The target is a YCII-related domain-containing protein from Bacteroidota, possibly a single domain of it. The site is a mostly helical surface edged by loops, where charged side chains sit among exposed hydrophobic ones.

Target sequence: MKEQYLLIARDGKDAGAEERRLNVRPRHLDKIRELKRSGEFLFGGAILDESGIMRGSMILYEVSDRARLDEILKDEPYISGGVWKDIEIVPFRLAKTDF

The binder is a 116-residue nanobody, starting as: QVQLQESGGGLVQAGGSLRLSCVASGRTYGLPLFVWFRQAPGKERKFVAAINPGGTKYAESVKGRFTISRDNAKNTVHLQMNSLKPEDTAVYYCHSEDDETFEDYWGKGTQVTVSS

Structure prediction before any mutation:
């Protein structure tokens, strides 16, 4: 049985936040591709401000349980690199439109 | 599928200028973000400059000296580097992303060497 979790994260509001995200981003994408291959990343993207600048992230995970998600987050470059400053995680159920 | 090729590197004296180019080829439609990174020997890769439809961003160490620009008709991104310093010596890499697949693309890099 798999569980879905929606992560909504916001970057720091300091002047260095965008540069920090851009510097770390290739490592984040490496981890996302790893999770995509394991089936644990369903989709996600950057949350933009009104000017189109990345200020956060949204990710839908599908994992065995919350403990597995916690393991994934310990290895998340946006966390270890200080990009995400505010993180919300909620249980989720993606609506399916095909069979 | 997407290939990035940098050019314009070389040896230059401090205070001089260089213009780097990054030509994107292959399936390049809709690549919104291009980023220049640089890596000095024995150091981690560092962000230099980025361009997307919303504008440009620069690392503090290059602000006012470097300018990133984009020619969509030629699928080319440029980095104009003025007032070069020895600490700008590095291999400069062009980077872009495919938003639909989370694939990213790197050029092979171009060496910039600034002598004192």
């Amino acid at each position: 049985m798999k569980e879905q979790y929606l992560l909504i994260a916001r970057d720091g509001k300091d002047a260095g936040a965008e540069e920090r995200r851009l510097n770390v981003r290739p490592r984040h994408l490496d981890k996302i591709r790893e999770l995509k291959r394991s089936g644990e990343f369903l989709f996600g993207g950057a949350i933009l401000d009104e000017s189109g600048i990345m200020r956060g992230s949204m990710i839908l995970y599908e994992v065995s349980d919350r403990a597995r998600l916690d393991e994934i987050l310990k290895d998340e470059p946006y966390i270890s690199g200080g990009v995400w400053k505010d993180i919300e995680i909620v249980p989720f159920r993606l609506a399916k439109t095909d069979f | 599928q997407v290939q990035l090729q940098e050019s314009g590197g070389g040896l230059v004296q401090a205070g001089g200028s260089l213009r780097l180019s990054c030509v994107a080829s292959g399936r390049t439609y809709g690549l919104p973000l291009f980023v220049w990174f640089r890596q000095a020997p024995g150091k981690e890769r560092k962000f230099v400059a980025a361009i997307n439809p919303g504008g440009t961003k620069y690392a503090e160490s290059v602000k006012g000296r470097f300018t990133i620009s984009r020619d969509n008709a030629k699928n080319t991104v440029h980095l104009q580097m003025n007032s070069l310093k020895p600490e700008d010596t590095a291999v400069y890499y062009c980077h872009s992303e495919d938003d639909e697949t989370f694939e990213d693309y790197w050029g092979k890099g171009t060496q910039v060497t600034v002598s004192s």

All structures and binding outcomes here are computed rather than measured. Numbering runs sequentially along each chain, not by an antibody scheme.

Initially, the nanobody's framework residues F37, F47 and W106 cover a patch formed by target E19, L22, N23 and P26. From CDR3, E97 and D104 form salt bridges with target R25 and R33, respectively. Each trial makes substitutions in the best design so far, the incumbent.

Trial 1 makes E97D in CDR3, and the variant is predicted to perform better against the target than the starting design. Glutamate lies against target R25 and L29 and pairs with the arginine's charge. Aspartate keeps the salt bridge and the L29 contact but no longer rests along R25, suggesting that a shorter acid fits this gap better. A like-charge encounter between binder R45 and target R27 also disappears. E97D is carried forward.

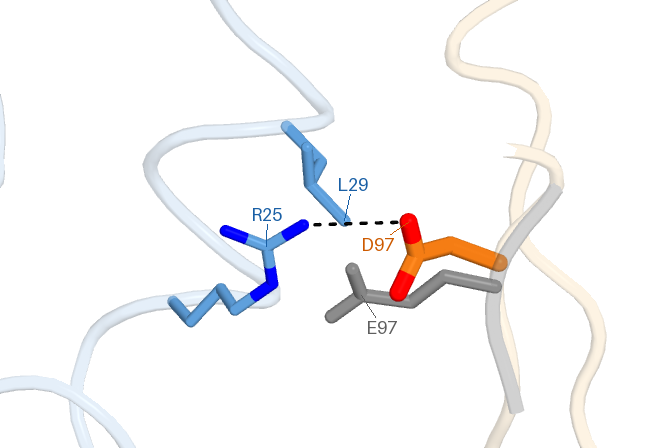
E97D, with the old side chain in gray, the new one in orange, and target R25 and L29 in blue. Dashes in these pictures mark polar contacts in a single prediction; some don't hold up in repeat predictions, and the text doesn't count them.

Trial 2's mutant, K57H+D104Y, is expected to bind less avidly than the incumbent. In CDR2, histidine trades lysine's salt bridge with target E18 for a hydrogen bond, and touches target I53 instead of L22. Tyrosine lies across target L29, D30 and R33 and hydrogen-bonds to D30, but gives up the salt bridge to R33. The lost charge pairs may outweigh the new packing, though neither substitution is tested alone.

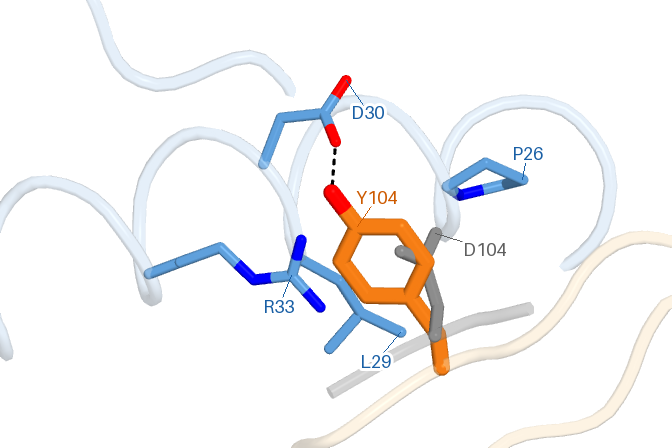
D104Y beside target P26, L29, D30 and R33.

With D99E in trial 3, predicted engagement with the target intensifies. This CDR3 substitution keeps the negative charge and lengthens the side chain by one carbon. Neither residue makes a lasting contact with the target, so the contacts do not explain the gain. D99E joins E97D in the incumbent.

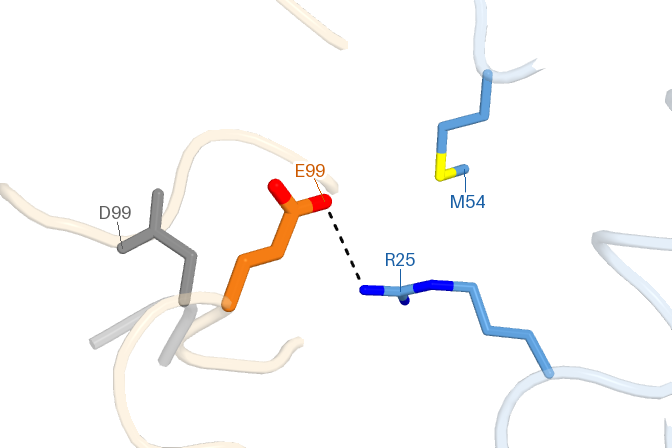
D99E with target R25 and M54.

Trial 4's variant, E103L, is modelled as a far worse binder than the incumbent. Either side chain at this CDR3 position only grazes target R33. Some packing is gained elsewhere, but backbone hydrogen bonds from binder E60 to target E19 and from binder T101 to target K36 are lost. Removing an acid near an arginine may cost attraction or shift the loop.

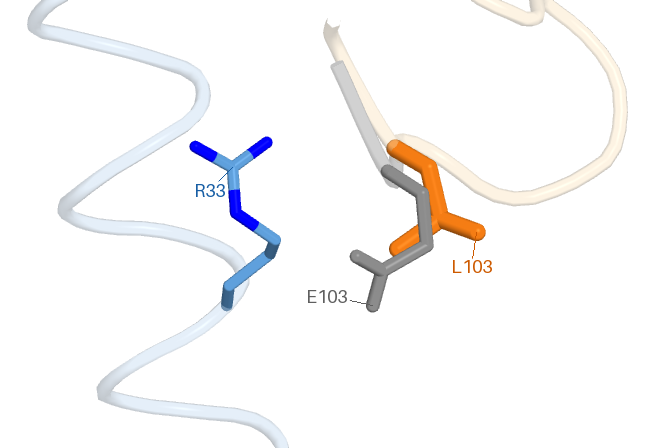
E103L near target R33.

Trial 5 evaluates A59V+F102Y, and the result is a looser predicted binder. Valine in CDR2 makes fuller contact with target E19, while binder E60 loses its backbone hydrogen bond there. In CDR3, tyrosine retains phenylalanine's contacts with target I32 and F41 and adds L29, G44 and G45, but the backbone hydrogen bond to target R33 goes. The broader packing apparently does not make up for what is disturbed.

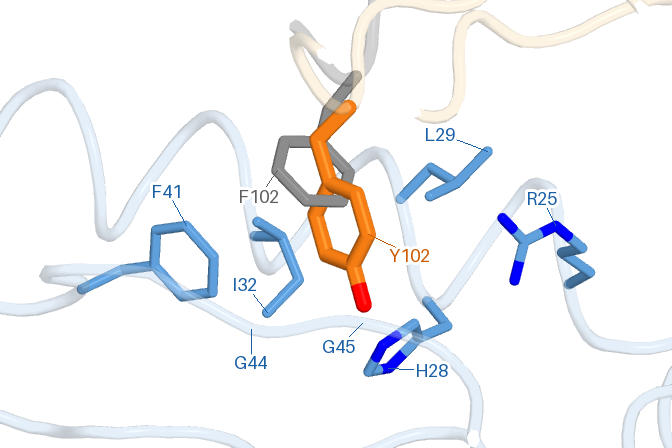
F102Y among target L29, I32, F41, G44 and G45.

In trial 6, D97E, computed affinity decreases. This reverses the first substitution, now with E99 present. Glutamate again lies along target R25 and keeps the salt bridge, while binder H95 loses contact with target P26. Since both acids pair with the arginine, the preference for aspartate probably reflects length.

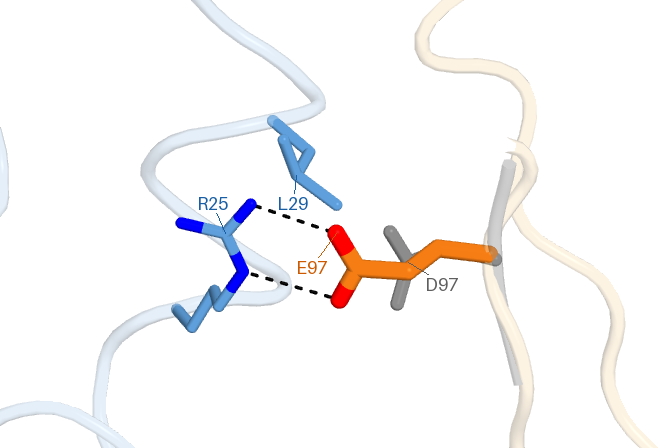
D97E beside target R25 and L29.

Trial 7's D98N+F102L variant is predicted to perform worse than the incumbent. CDR3 position 98 loses its charge but has no stable target partner either way. Leucine preserves the contacts with target I32 and F41 and the backbone hydrogen bond to R33, although binder E60 and T101 lose their backbone bonds to the target. Leucine may fill the hydrophobic patch less well than a ring, but D98N could also be responsible.

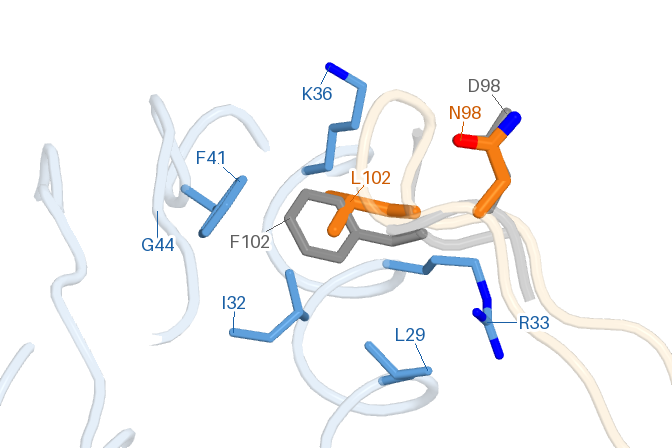
D98N+F102L with target L29, I32, R33, K36, F41 and G44.

The D97E+F102I mutant of trial 8 is expected to bind less avidly than the incumbent. Isoleucine stays on target I32 and keeps the backbone bond to R33, but leaves F41 to lean against R33 and K36. Binder T101 loses its backbone bond to target K36. Because D97E is unfavorable by itself, isoleucine's share is uncertain.

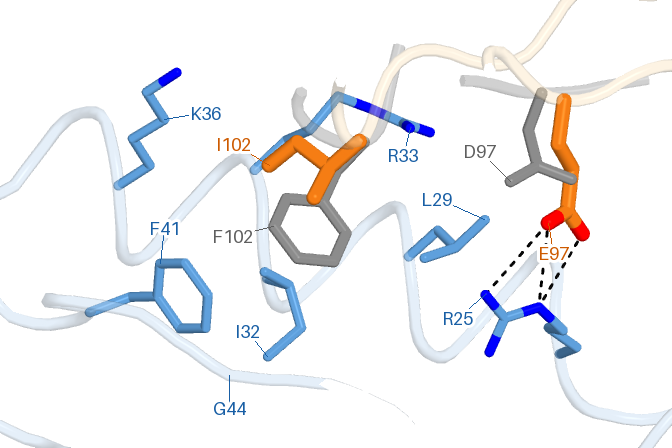
D97E+F102I with target R25, L29, I32, R33, K36 and F41.

Trial 9 makes N52S+G54A in CDR2, and modelled engagement intensifies. Position 52 has no persistent target contact before or after. Alanine at 54, however, settles against target G52, which the binder's glycine did not steadily reach. A methyl group plausibly suits the exposed backbone of this target loop, though serine might also help by shaping CDR2. Both substitutions enter the incumbent.

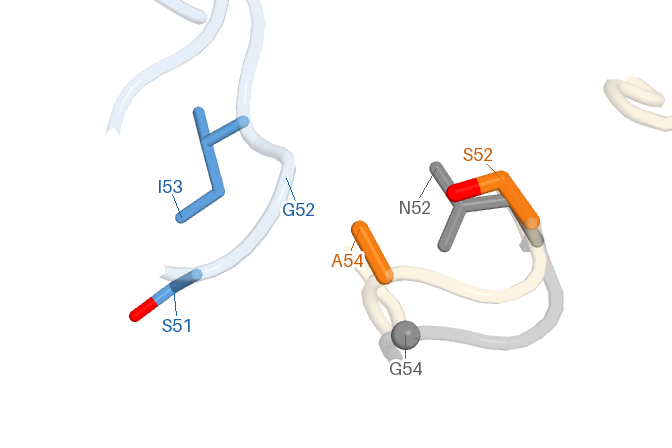
N52S+G54A near target S51, G52 and I53.

In trial 10, A59V+T101Q is predicted to be a worse binder than the incumbent. Valine again rests on target E19, while glutamine in CDR3, like threonine, only brushes target K36. Elsewhere, binder K57 loses its salt bridge to target E18, binder L33 shifts from target R25 to L22, and binder E60 loses its backbone bond. These indirect changes may account for the decline.

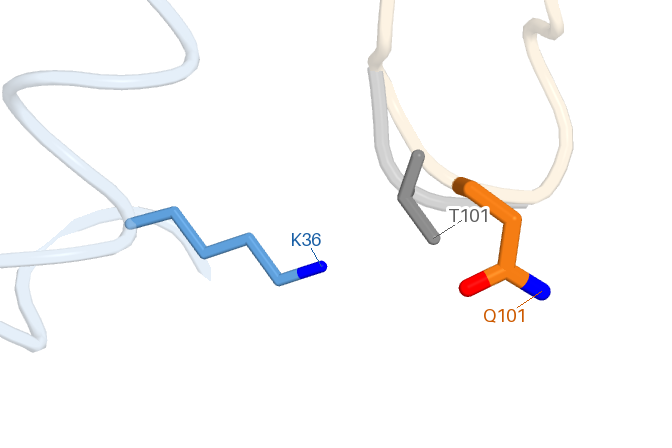
T101Q near target K36.

Trial 11 evaluates A54D, which gives a much looser predicted binder. Alanine's close contact with target G52 gives way to a glancing approach to S51 and G52, and binder L33 comes off target R25. Aspartate is larger, is costly to strip of water and finds no salt bridge here, which probably makes it a poor match for this loop.

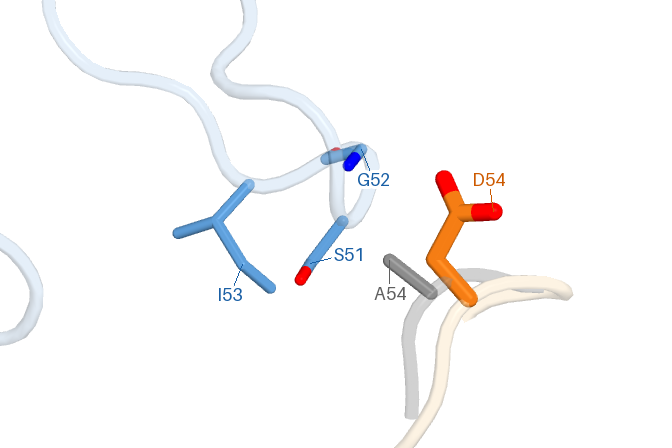
A54D beside target S51, G52 and I53.

With A59T in trial 12, computed affinity is roughly maintained. Where alanine hardly reaches target E19, threonine hydrogen-bonds to it, but neighboring binder E60 loses its backbone bond to the same residue. The exchange looks about even, and the incumbent keeps alanine.

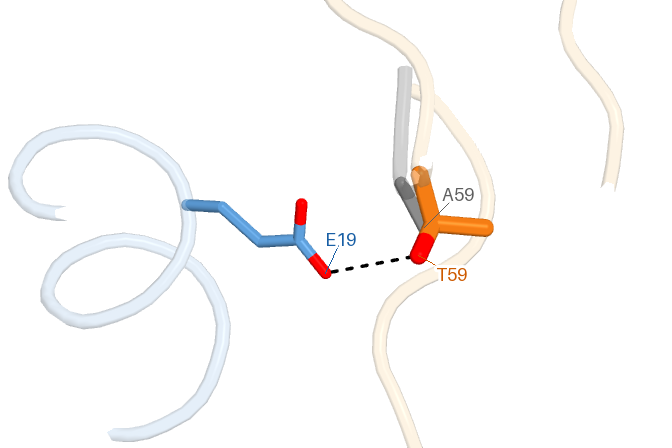
A59T beside target E19.

Trial 13's variant, L33W in CDR1, is predicted to perform far worse than the incumbent. Leucine sits against target R25, whereas tryptophan contacts target L22 and M54. Binder F37, A54 and H95 also lose their respective contacts with target N23, G52 and P26. The bulky ring seems to disturb how the surrounding surface seats.

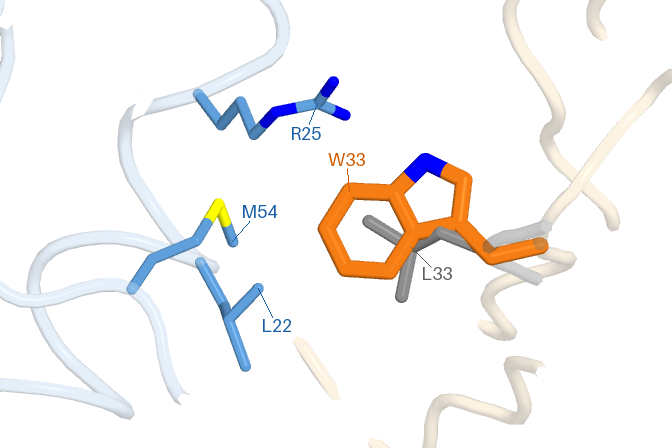
L33W among target L22, R25 and M54.

In trial 14, the A59G+D104F mutant is expected to bind less avidly than the incumbent. Glycine, like alanine, only skims target E19. Phenylalanine lies against target L29 and R33 and removes the like-charge approach to D30, but forfeits the R33 salt bridge. Binder E60 and F102 lose their backbone bonds, and binder L33 leaves target R25. As with tyrosine, a ring at 104 may be a poor trade for the charge, though neither is tested alone.

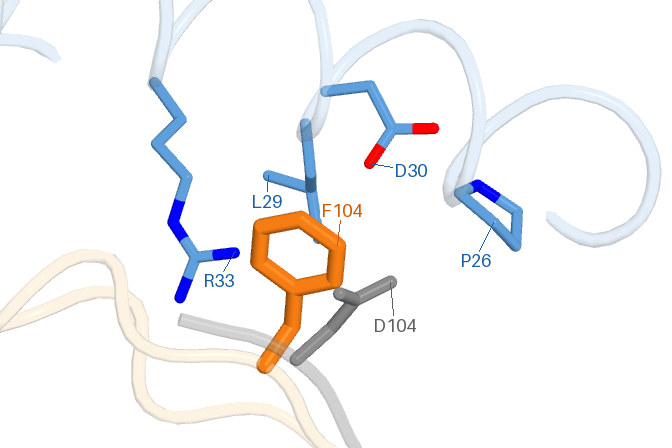
D104F beside target P26, L29, D30 and R33.

With L33G+K57R in trial 15, predicted engagement fades sharply. Arginine preserves lysine's contacts, including the salt bridge to target E18, and also reaches target I53. Glycine abandons target R25, while binder F37 and H95 lose the same contacts as with L33W. That resemblance points toward position 33, although K57R may contribute.

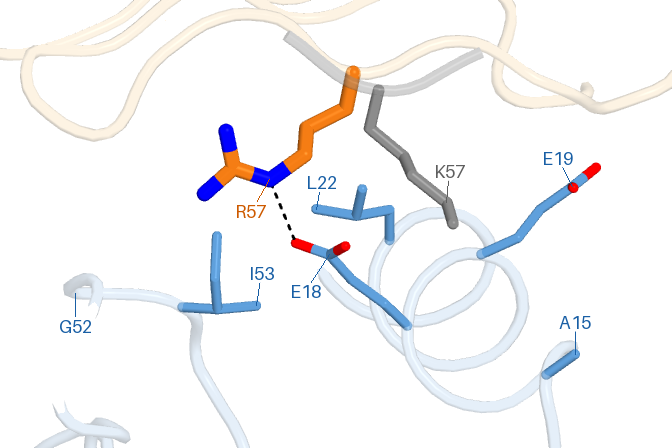
K57R with target A15, E18, E19, L22, G52 and I53.

Trial 16 evaluates A59K, and the result is modelled as about as tight a binder as the incumbent. Lysine lies against target E19 without forming a salt bridge, despite their opposite charges, and binder E60 again loses its backbone bond. The changes may offset each other, and A59K is not kept.

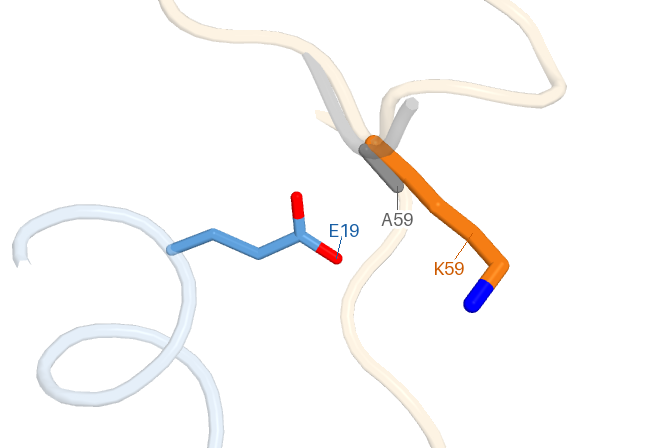
A59K beside target E19.

The best design overall is N52S+G54A+E97D+D99E. It is predicted to bind far better than the start, and its interface is modelled with confidence.

Its sequence is: QVQLQESGGGLVQAGGSLRLSCVASGRTYGLPLFVWFRQAPGKERKFVAAISPAGTKYAESVKGRFTISRDNAKNTVHLQMNSLKPEDTAVYYCHSDDEETFEDYWGKGTQVTVSS

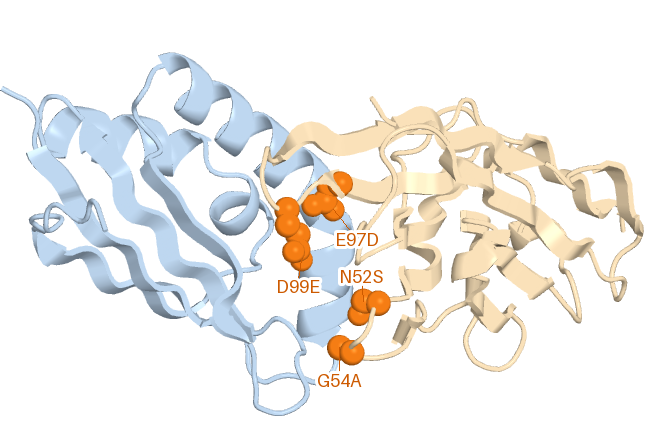
The whole final complex, with the target in pale blue, the binder in pale orange and the side chains that differ from the start as orange spheres.

For this target, the predictions favor a hydrophobic center flanked by matched charges. Binder F37, F47, H95 and W106, never varied here, cover the patch around target L22, N23 and P26. Around them, the favored salt bridges join binder K57 to target E18, binder D97 to target R25, and binder D104 to target R33. The clearest preferences are aspartate over glutamate at 97 and, for reasons the contacts do not reveal, the reverse at 99.

The predictions also favor a medium-sized hydrophobic residue at binder position 33 against target R25, a small uncharged one at 54 against target G52, and phenylalanine at 102 against target I32 and F41, though its replacements all come paired with other substitutions. Position 59 tolerates threonine or lysine without gain. The changes to avoid are tryptophan at 33, aspartate at 54 and leucine at 103, and more tentatively glycine at 33, valine at 59 and aromatic rings at 104.